# Antibody variants against a group-specific protein from Bacillaceae

Target, the group-specific protein: MNTMKKIIKKLFFSDLEKFSQSLGYSTWNELMDNSFHIFIIPPDAEWFATQLPNKNWAVWNDEGQPPFEYKEFVKWAEAIRYLRDIFEKNGSPEENWEPEGFEQNDDCYSQEPDKNKRIED

Starting antibody Fv, with VH and VL each numbered sequentially: VH: EVQLVQSGAEVKKPGASVKVSCKASGYSFLIYKIHWVRQAPGQGLEWIGGIDPYDGETKYRRKFQGRVTMTADTSTSTVYMELSSLRSEDTAVYYCTRQYSPKLPSGLDYWGQGTLVTVSS VL: DVQVTQSPSSLSASVGDRVTITCRSSQSLDSRFLRKGFSWYLHKPGKAPQLLIYGGSKRKSGVPDRFSGSGSGTDFTLTISSLQPEDFATYYCLQWHKGLLTFGQGTKVEIK

Folding the sequences together gives this model.
Amino acid sequence: MNTMKKIIKKLFFSDLEKFSQSLGYSTWNELMDNSFHIFIIPPDAEWFATQLPNKNWAVWNDEGQPPFEYKEFVKWAEAIRYLRDIFEKNGSPEENWEPEGFEQNDDCYSQEPDKNKRIED
Amino acid sequence: EVQLVQSGAEVKKPGASVKVSCKASGYSFLIYKIHWVRQAPGQGLEWIGGIDPYDGETKYRRKFQGRVTMTADTSTSTVYMELSSLRSEDTAVYYCTRQYSPKLPSGLDYWGQGTLVTVSS
Amino acid sequence: DVQVTQSPSSLSASVGDRVTITCRSSQSLDSRFLRKGFSWYLHKPGKAPQLLIYGGSKRKSGVPDRFSGSGSGTDFTLTISSLQPEDFATYYCLQWHKGLLTFGQGTKVEIK
Repeated sequence: MNTMKKIIKKLFFSDLEKFSQSLGYSTWNELMDNSFHIFIIPPDAEWFATQLPNKNWAVWNDEGQPPFEYKEFVKWAEAIRYLRDIFEKNGSPEENWEPEGFEQNDDCYSQEPDKNKRIED
Repeated sequence: EVQLVQSGAEVKKPGASVKVSCKASGYSFLIYKIHWVRQAPGQGLEWIGGIDPYDGETKYRRKFQGRVTMTADTSTSTVYMELSSLRSEDTAVYYCTRQYSPKLPSGLDYWGQGTLVTVSS
Repeated sequence: DVQVTQSPSSLSASVGDRVTITCRSSQSLDSRFLRKGFSWYLHKPGKAPQLLIYGGSKRKSGVPDRFSGSGSGTDFTLTISSLQPEDFATYYCLQWHKGLLTFGQGTKVEIK
């Protein structure tokens, strides 16, 4: 394995790494491991909530190119209601509202999502 | 708009290798996985494998393990699939396709136009 | 490996008919994984496959509401409530399980 090729590769990922680092994570994979799918607005706007290392919540979508814009909230309830407002204003079918990290009877507005309740792939 | 554009048709002899390219545009290349699917004449769709362009991690169907290599070139937003030790039953149309979500194990939402690979003596 | 058996292998139908296509997995999915690992595709000769249904039941943007997906356990269905002339094609399900993808063998829907 060529260590110089590894270093050069990391330098060329700067915008995705900048986004991840602005949210307090070293890598995209680490950021995604702390992220929860909430809904998708077709064709290309998937919305996420990410728990930050300081325990705040960032909400963002993957539209466009990194670094992606995000909004930070102190409480989950604020983050998920902000996302619900966007979802409703977009007029998407209710079946597209599918917050990750909850079981069937959980109320996503009253409790934080659980990484262990996500579908592993 | 999202596009996946593949390299042109190939004619190969048994025992040779083929390398098909898939150039992506219109989205954040690094955050979506790319899969390869083929269809032999008179047959159904068959998944070959997939690659995560962010770190180069690959998964292959066991049938192809040892004969297939998938790579990504982030500077050109291009994924490659190389299939070696070709046999006549490898004659097929080969498609690249995008996984619709960076997070969820679900749909393949955009497809390349397909590349016919013909293996004949 | 997971096996996915799609039925019927072919069918003949008229415009306006209700069509149901079923896929069965050799592996039961945990209820916590639900049907999110299933998707459905339409494929016409000479064209790339088209995503119809993802996450088991969600329609891709632009897919008419006559298409619906459902299912649980090992059985998953695609329903076309009122078949249209453009719906004559071959349909495939795809199961996502532990990072591996397995297509059903296809259902050819032909005009009667």

Nothing was measured in the laboratory: all structures and binding outcomes are computational predictions.

## Design 1: VH S28T with VL K36N, Y54V and K58F

By the model, these mutations left the antibody far less likely to bind than the start, which remained the running best. VL K36 (CDR-L1) and VL K58 (CDR-L2) had formed salt bridges with target E98, which neutral replacements cannot do. VH S28 had hydrogen-bonded to the target G64 backbone, and framework VL Y54 had grazed target I40. The variant had no reliable pose, so lost charge pairing is only a possible cause.

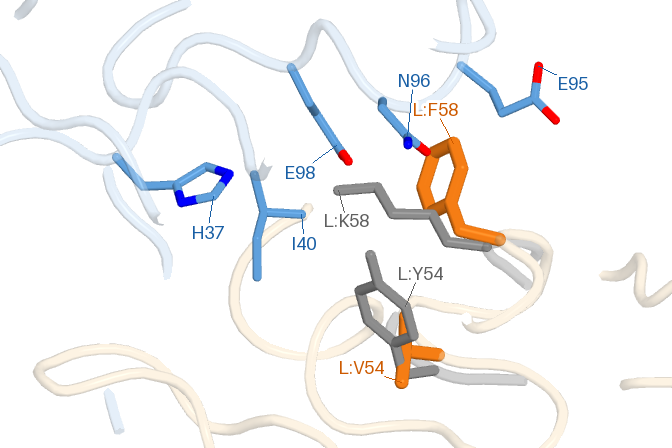
VL K58F and Y54V laid onto the earlier pose near target I40 and E98, with old side chains gray, new ones orange and target residues blue. Only one of the repeated predictions is pictured each time, with dashes for its possible hydrogen bonds; only those that persist from model to model count as bonds in the text.

## Design 2: VH L30F, Y100I and K103G with VL K58N

Predicted binding was much less likely than for the start. In CDR-H3, VH K103 had lain against target M32 and F48 while pairing with target E100; glycine offers neither the hydrocarbon stem nor the charge. VL K58N removed another positive charge, and the other mutations reshaped side chains touching target F13, L16 and I40. The variant could not be placed with confidence.

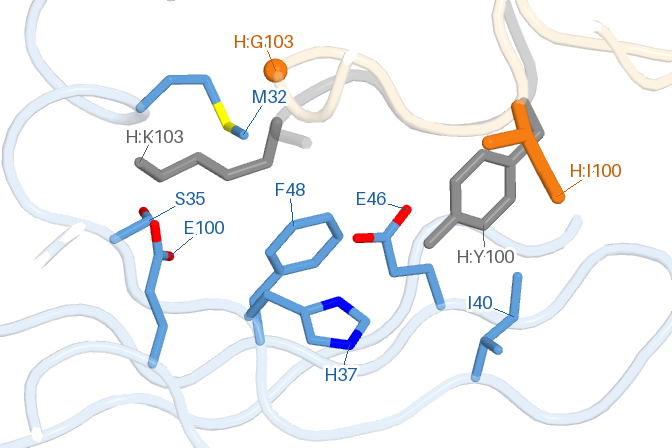
VH K103G and Y100I overlaid on the earlier pose, near target M32, I40, F48 and E100.

## Design 3: VH Y32G, Y100W, S101K and P105E

The model rated this design far less likely to bind than the start. VH Y32 (CDR-H1) and VH S101 (CDR-H3) lost the hydroxyls suited to their hydrogen bonds with target D62 and E46. VH Y100W added bulk by target I40, and VH P105E put an acid where proline had met target I119 and D121. Repulsion is plausible, but no dependable pose supported it.

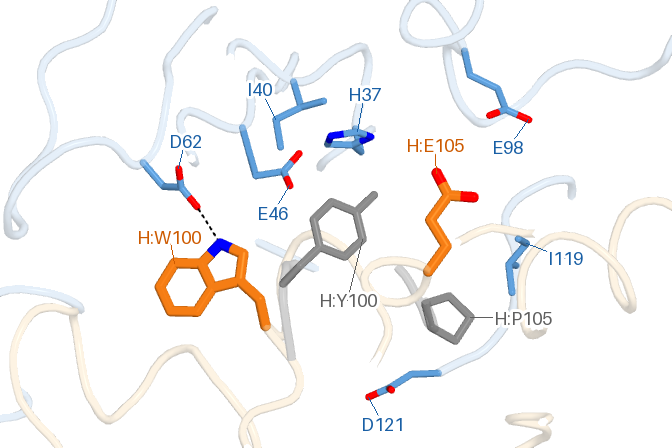
VH Y100W and P105E with target I40, I119 and D121.

## Design 4: VH I31L, P102A and P105E with VL K36N

This set also made modelled binding far less likely than for the start. Every mutated residue had touched a hydrophobic group: VH I31 met target L16 and W28, VH P102 met target F48, and VH P105 and VL K36 met target I119. Replacing both prolines may also have loosened CDR-H3, although the new pose was too uncertain to tell.

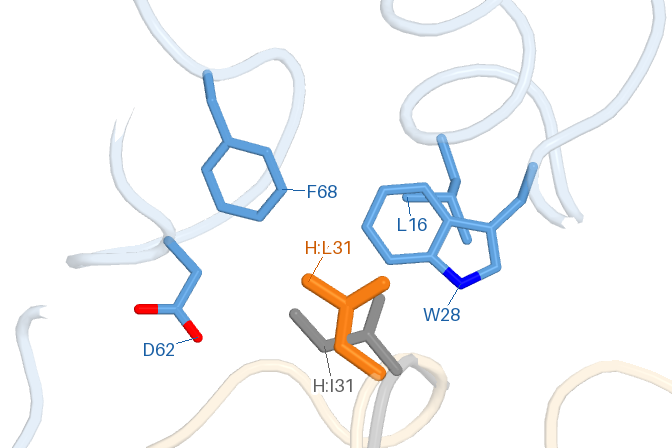
VH I31L superimposed on the earlier pose, beside target L16, W28 and F68.

## Design 5: VH S28R and S101I with VL R32A and R59P

The start stayed ahead, as this variant was computed to be far less likely to bind. Small serines that had hydrogen-bonded to target G64 and E46 gave way to bulkier residues, and isoleucine's side chain cannot make such a bond. VL R32 and VL R59 had only brushed the target. Without a trustworthy pose, the cause stayed open.

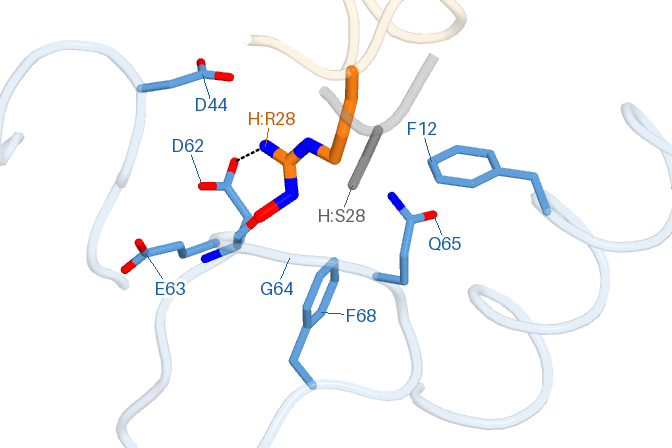
VH S28R with target D62, G64 and Q65.

## Design 6: VH I31Q, Y54L and R98K with VL K36A

Against the start, the predicted chance of binding fell sharply. VH I31 and VH Y54 (CDR-H2) had both covered target L16 and W28, a patch that may suit neither a polar glutamine nor the loss of an aromatic ring. VH R98K kept the charge that had paired with target D44, whereas VL K36A removed a partner of target E98. Again, no reliable pose emerged.

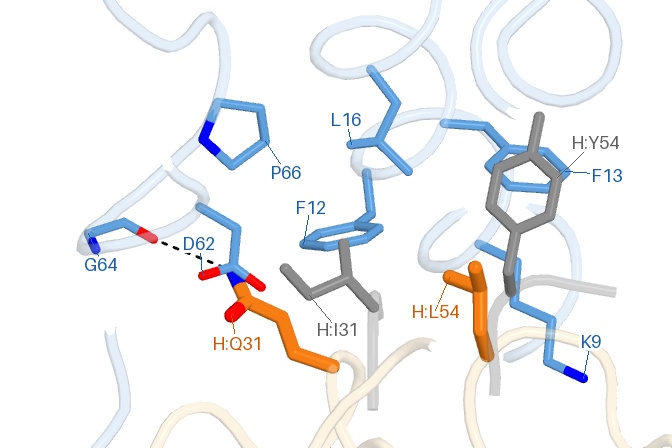
VH Y54L and I31Q with target F12, F13 and L16.

## Design 7: VL F33E and K98E

This pair was more likely to bind than the start, by the model, and became the running best. In CDR-L1, VL E33 lay against target I119 as phenylalanine had. In CDR-L3, VL K98 had skimmed target D121, while the glutamate made no lasting contact. Elsewhere, VH K33 gained a salt bridge with target D121, VH K103 reached target S35, and VL R32 reached target K117. The benefit may have been indirect, and neither mutation can be credited alone.

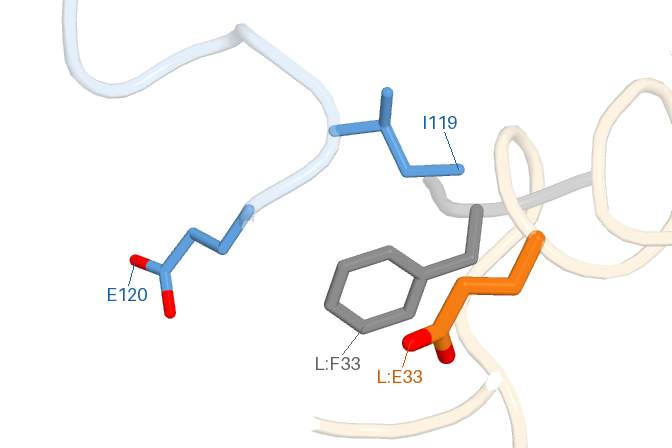
VL F33E beside target I119 and E120.

## Design 8: VH P102I

Isoleucine at this CDR-H3 position made predicted binding more likely than in design 7 and was carried forward. Proline had touched only target F48. VH I102 kept that contact, added target E46 and D62, and formed a backbone hydrogen bond to target E46. Proline has no backbone NH, so the mutation probably helped by freeing a donor while supplying a larger hydrophobic side chain.

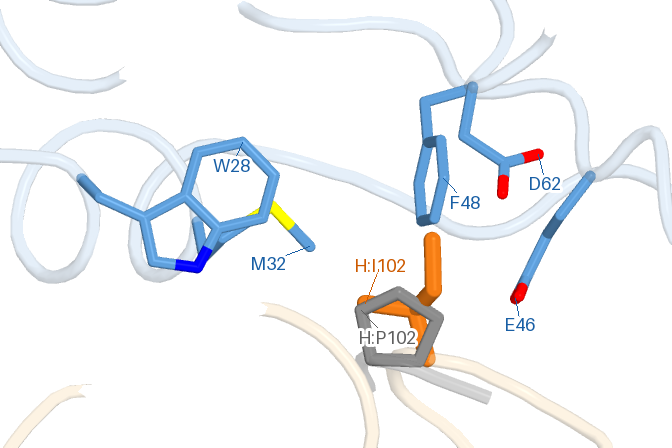
VH P102I among target E46, F48 and D62.

## Design 9: VH I102V with VL R35K, R59L and G99E

The model judged this combination far less likely to bind than design 8, which remained the running best. The shorter VH V102 kept the backbone bond but rested only against target F48. VL E99 pressed against target D121, bringing acids together, while VL K35 and VL L59 made no stable contact. The hydrogen bond from VH D55 to target N29 also disappeared. Poorer filling and repulsion could both have contributed.

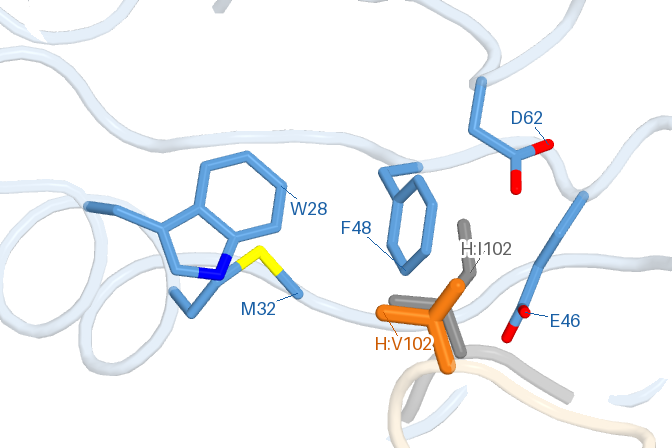
VH I102V among target E46, F48 and D62.

## Design 10: VH Y100L with VL K36L, W96Q and E98K

More likely to bind by the model, this design replaced design 8 as the running best. VH L100 kept tyrosine's contact with target I40 and added P42, a nonpolar pair suited to leucine. VL L36 touched target E98 and I119, where lysine had by then touched only I119. VL Q96 traded tryptophan's broad contact with the target's C-terminus for a hydrogen bond to target D121. The restored VL K98 only grazed that region.

VL R32 also gained a salt bridge and a hydrogen bond with target E98, while VH R98 lost its bridge to target D44. The individual contributions could not be separated.

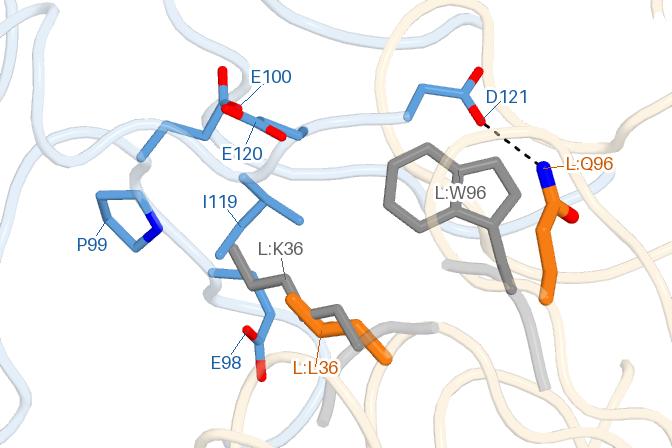
VL K36L and W96Q with target E98, I119, E120 and D121.

## Design 11: VH I31T and S101Q

These mutations made binding less likely than for design 10 in the model and were dropped. VH I31 had nestled against target L16, W28 and F68, which the smaller, more polar threonine scarcely reached. VH Q101 touched target I40 and E46 but lacked serine's hydrogen bond to the latter. Either loss could explain the result, as could VH S28 losing its bonds to target G64 and Q65.

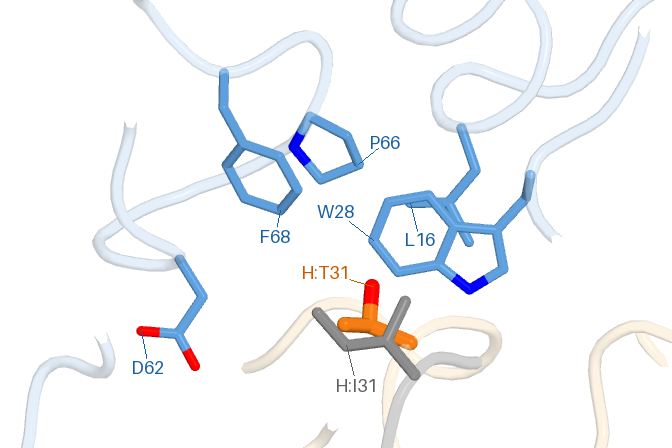
VH I31T facing target L16, W28 and F68.

## Design 12: VH L104T with VL S57E

The predicted likelihood of binding was about unchanged, so design 10 stayed the running best. In CDR-H3, VH T104 retained leucine's contact with target H37 but not with E100 or I119. In CDR-L2, VL S57 had brushed target E95, and the glutamate sat near the like-charged target E98. New contacts from VH K103, including a salt bridge with target E120, may have offset these costs.

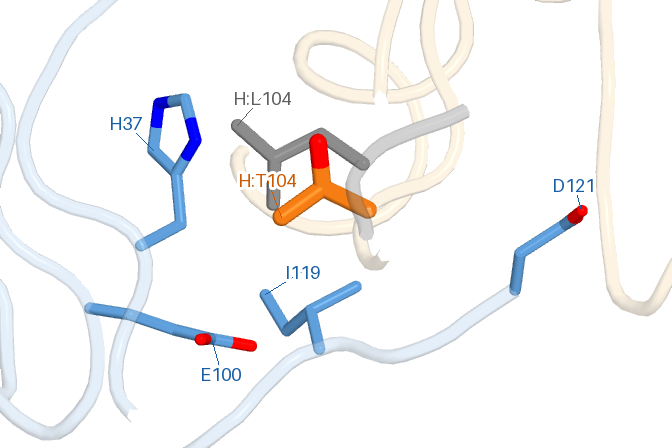
VH L104T with target H37, E100 and I119.

## Design 13: VH Y32M

Methionine here left the antibody about as likely to bind as design 10, by the model, and was not kept. Tyrosine's hydrogen bond to target D62 gave way to a faint touch. Because this mutation came alone, it suggests that the bond contributed little, perhaps because water can satisfy the aspartate instead.

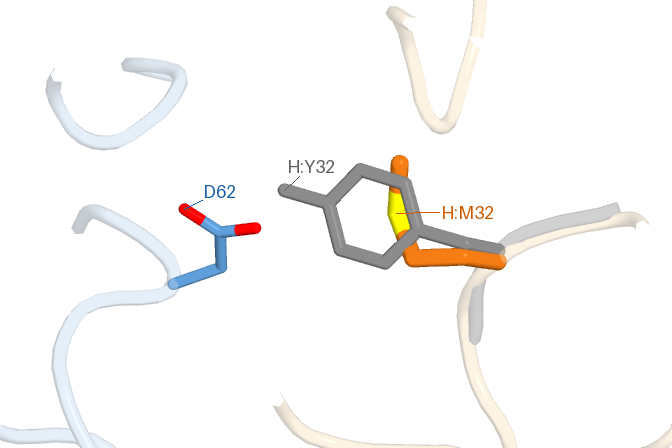
VH Y32M beside target D62.

## Design 14: VH S28N, Y54R, S101H and L104H

Computed binding became far less likely, and design 10 remained the running best. VH Y54 had spread across target F13, L16, W28 and N29 and bonded to E17; arginine engaged only target W28 and N29. VH N28 lost the bond to target G64, and VH H101 the bond to target E46. VH H104 gained hydrogen bonds, but VH L100 left target I40 and P42. The new polar contacts apparently could not make up for these losses.

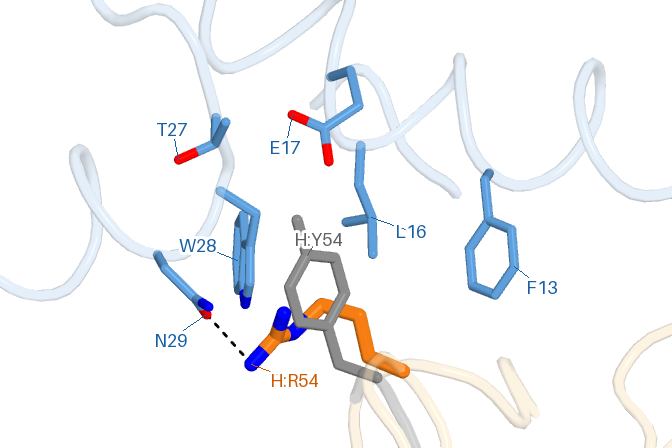
VH Y54R with target F13, L16, E17, W28 and N29.

## Design 15: VH Q99Y and I102R

This CDR-H3 pair was predicted to be much less likely to bind than design 10 and was set aside. VH Y99 lost glutamine's hydrogen bond to target D121. VH R102 kept the backbone bond to target E46 but exchanged target F48 and D62 for W28. As in design 9, that backbone bond survived in a much poorer design, suggesting that side-chain fit also matters, though neither design isolated it.

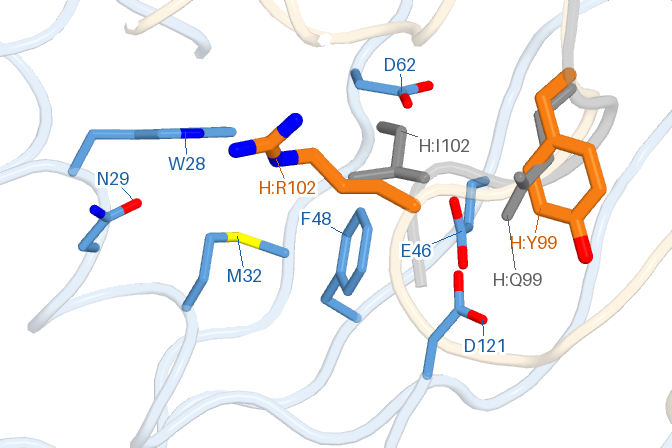
VH I102R and Q99Y with target W28, E46, F48 and D121.

## Design 16: VL R35E and K98E

Reversing these charges made modelled binding far less likely than for design 10, which was retained. VL R35 (CDR-L1) had formed a salt bridge with target E98, whereas glutamate found no steady partner. VL E98 gained a backbone hydrogen bond with target D121, which lysine had only skimmed. Since VL K98E also appeared in the favorable design 7, VL R35E or the combined negative charge near an acidic surface is the likelier cause.

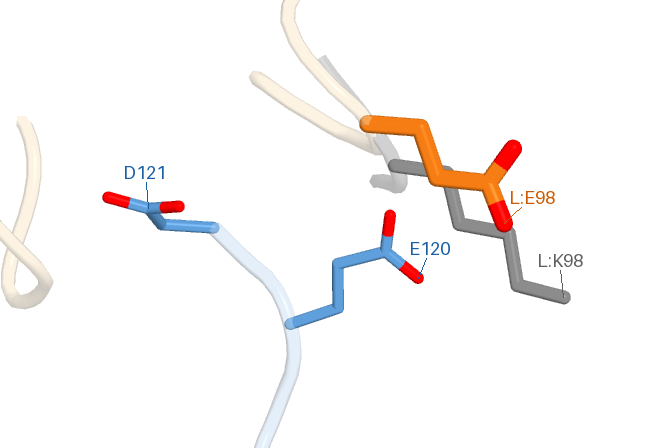
VL K98E beside target E120 and D121.

## Design 17: VL K58Y and R59N

The model found this CDR-L2 variant less likely to bind than design 10, which kept its place. VL Y58 preserved contact with target E95 and N96 and bonded to the E95 backbone, but replaced the salt bridge to target E98 with a hydrogen bond. VL N59 lost arginine's slight touch on target E95. Removing positive charges beside these acids plausibly outweighed the new bonds.

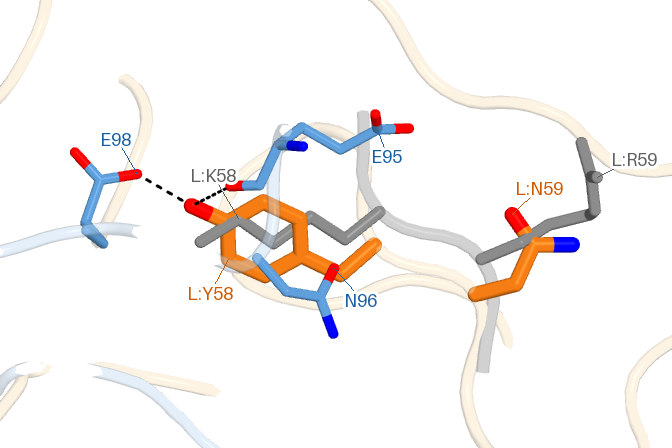
VL K58Y and R59N with target E95, N96 and E98.

## The final design

Design 10 was the best overall and, by the model, far more likely to bind than the start. It carried VH Y100L and P102I with VL F33E, K36L and W96Q, while VL position 98 had returned to lysine.

Final sequence: VH: EVQLVQSGAEVKKPGASVKVSCKASGYSFLIYKIHWVRQAPGQGLEWIGGIDPYDGETKYRRKFQGRVTMTADTSTSTVYMELSSLRSEDTAVYYCTRQLSIKLPSGLDYWGQGTLVTVSS VL: DVQVTQSPSSLSASVGDRVTITCRSSQSLDSRELRLGFSWYLHKPGKAPQLLIYGGSKRKSGVPDRFSGSGSGTDFTLTISSLQPEDFATYYCLQQHKGLLTFGQGTKVEIK

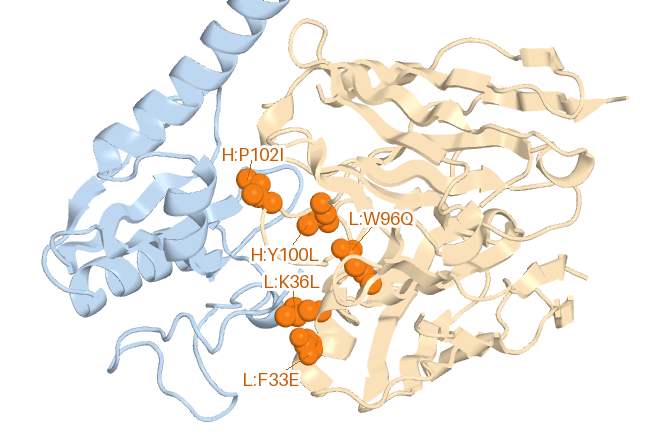
The whole final complex, with the target pale blue, the binder pale orange and side chains that differ from the start as orange spheres.

## What this target wants from a binder

The predictions favor hydrophobic or aromatic side chains at VH L30, I31 and Y54, covering the patch around target F13, L16 and W28. In CDR-H3, they favor VH L100 against target I40 and P42, a small hydrogen-bonding VH S101 at target E46, and VH K103 paired with target E100. VH I102, with its free backbone NH and contact with target F48, has the clearest support, since the other preferences rest on grouped mutations.

Around target E98, the model favors positive charge from VL R32, R35 and K58, with the nonpolar VL L36 against target I119. Target D121 is served by VH K33 and the amides of VH Q99 and VL Q96. VH position 32 appeared more forgiving.

The predictions argue against putting small polar or charged residues on the hydrophobic patch, enlarging VH S101, or stripping the positive charges around target E98.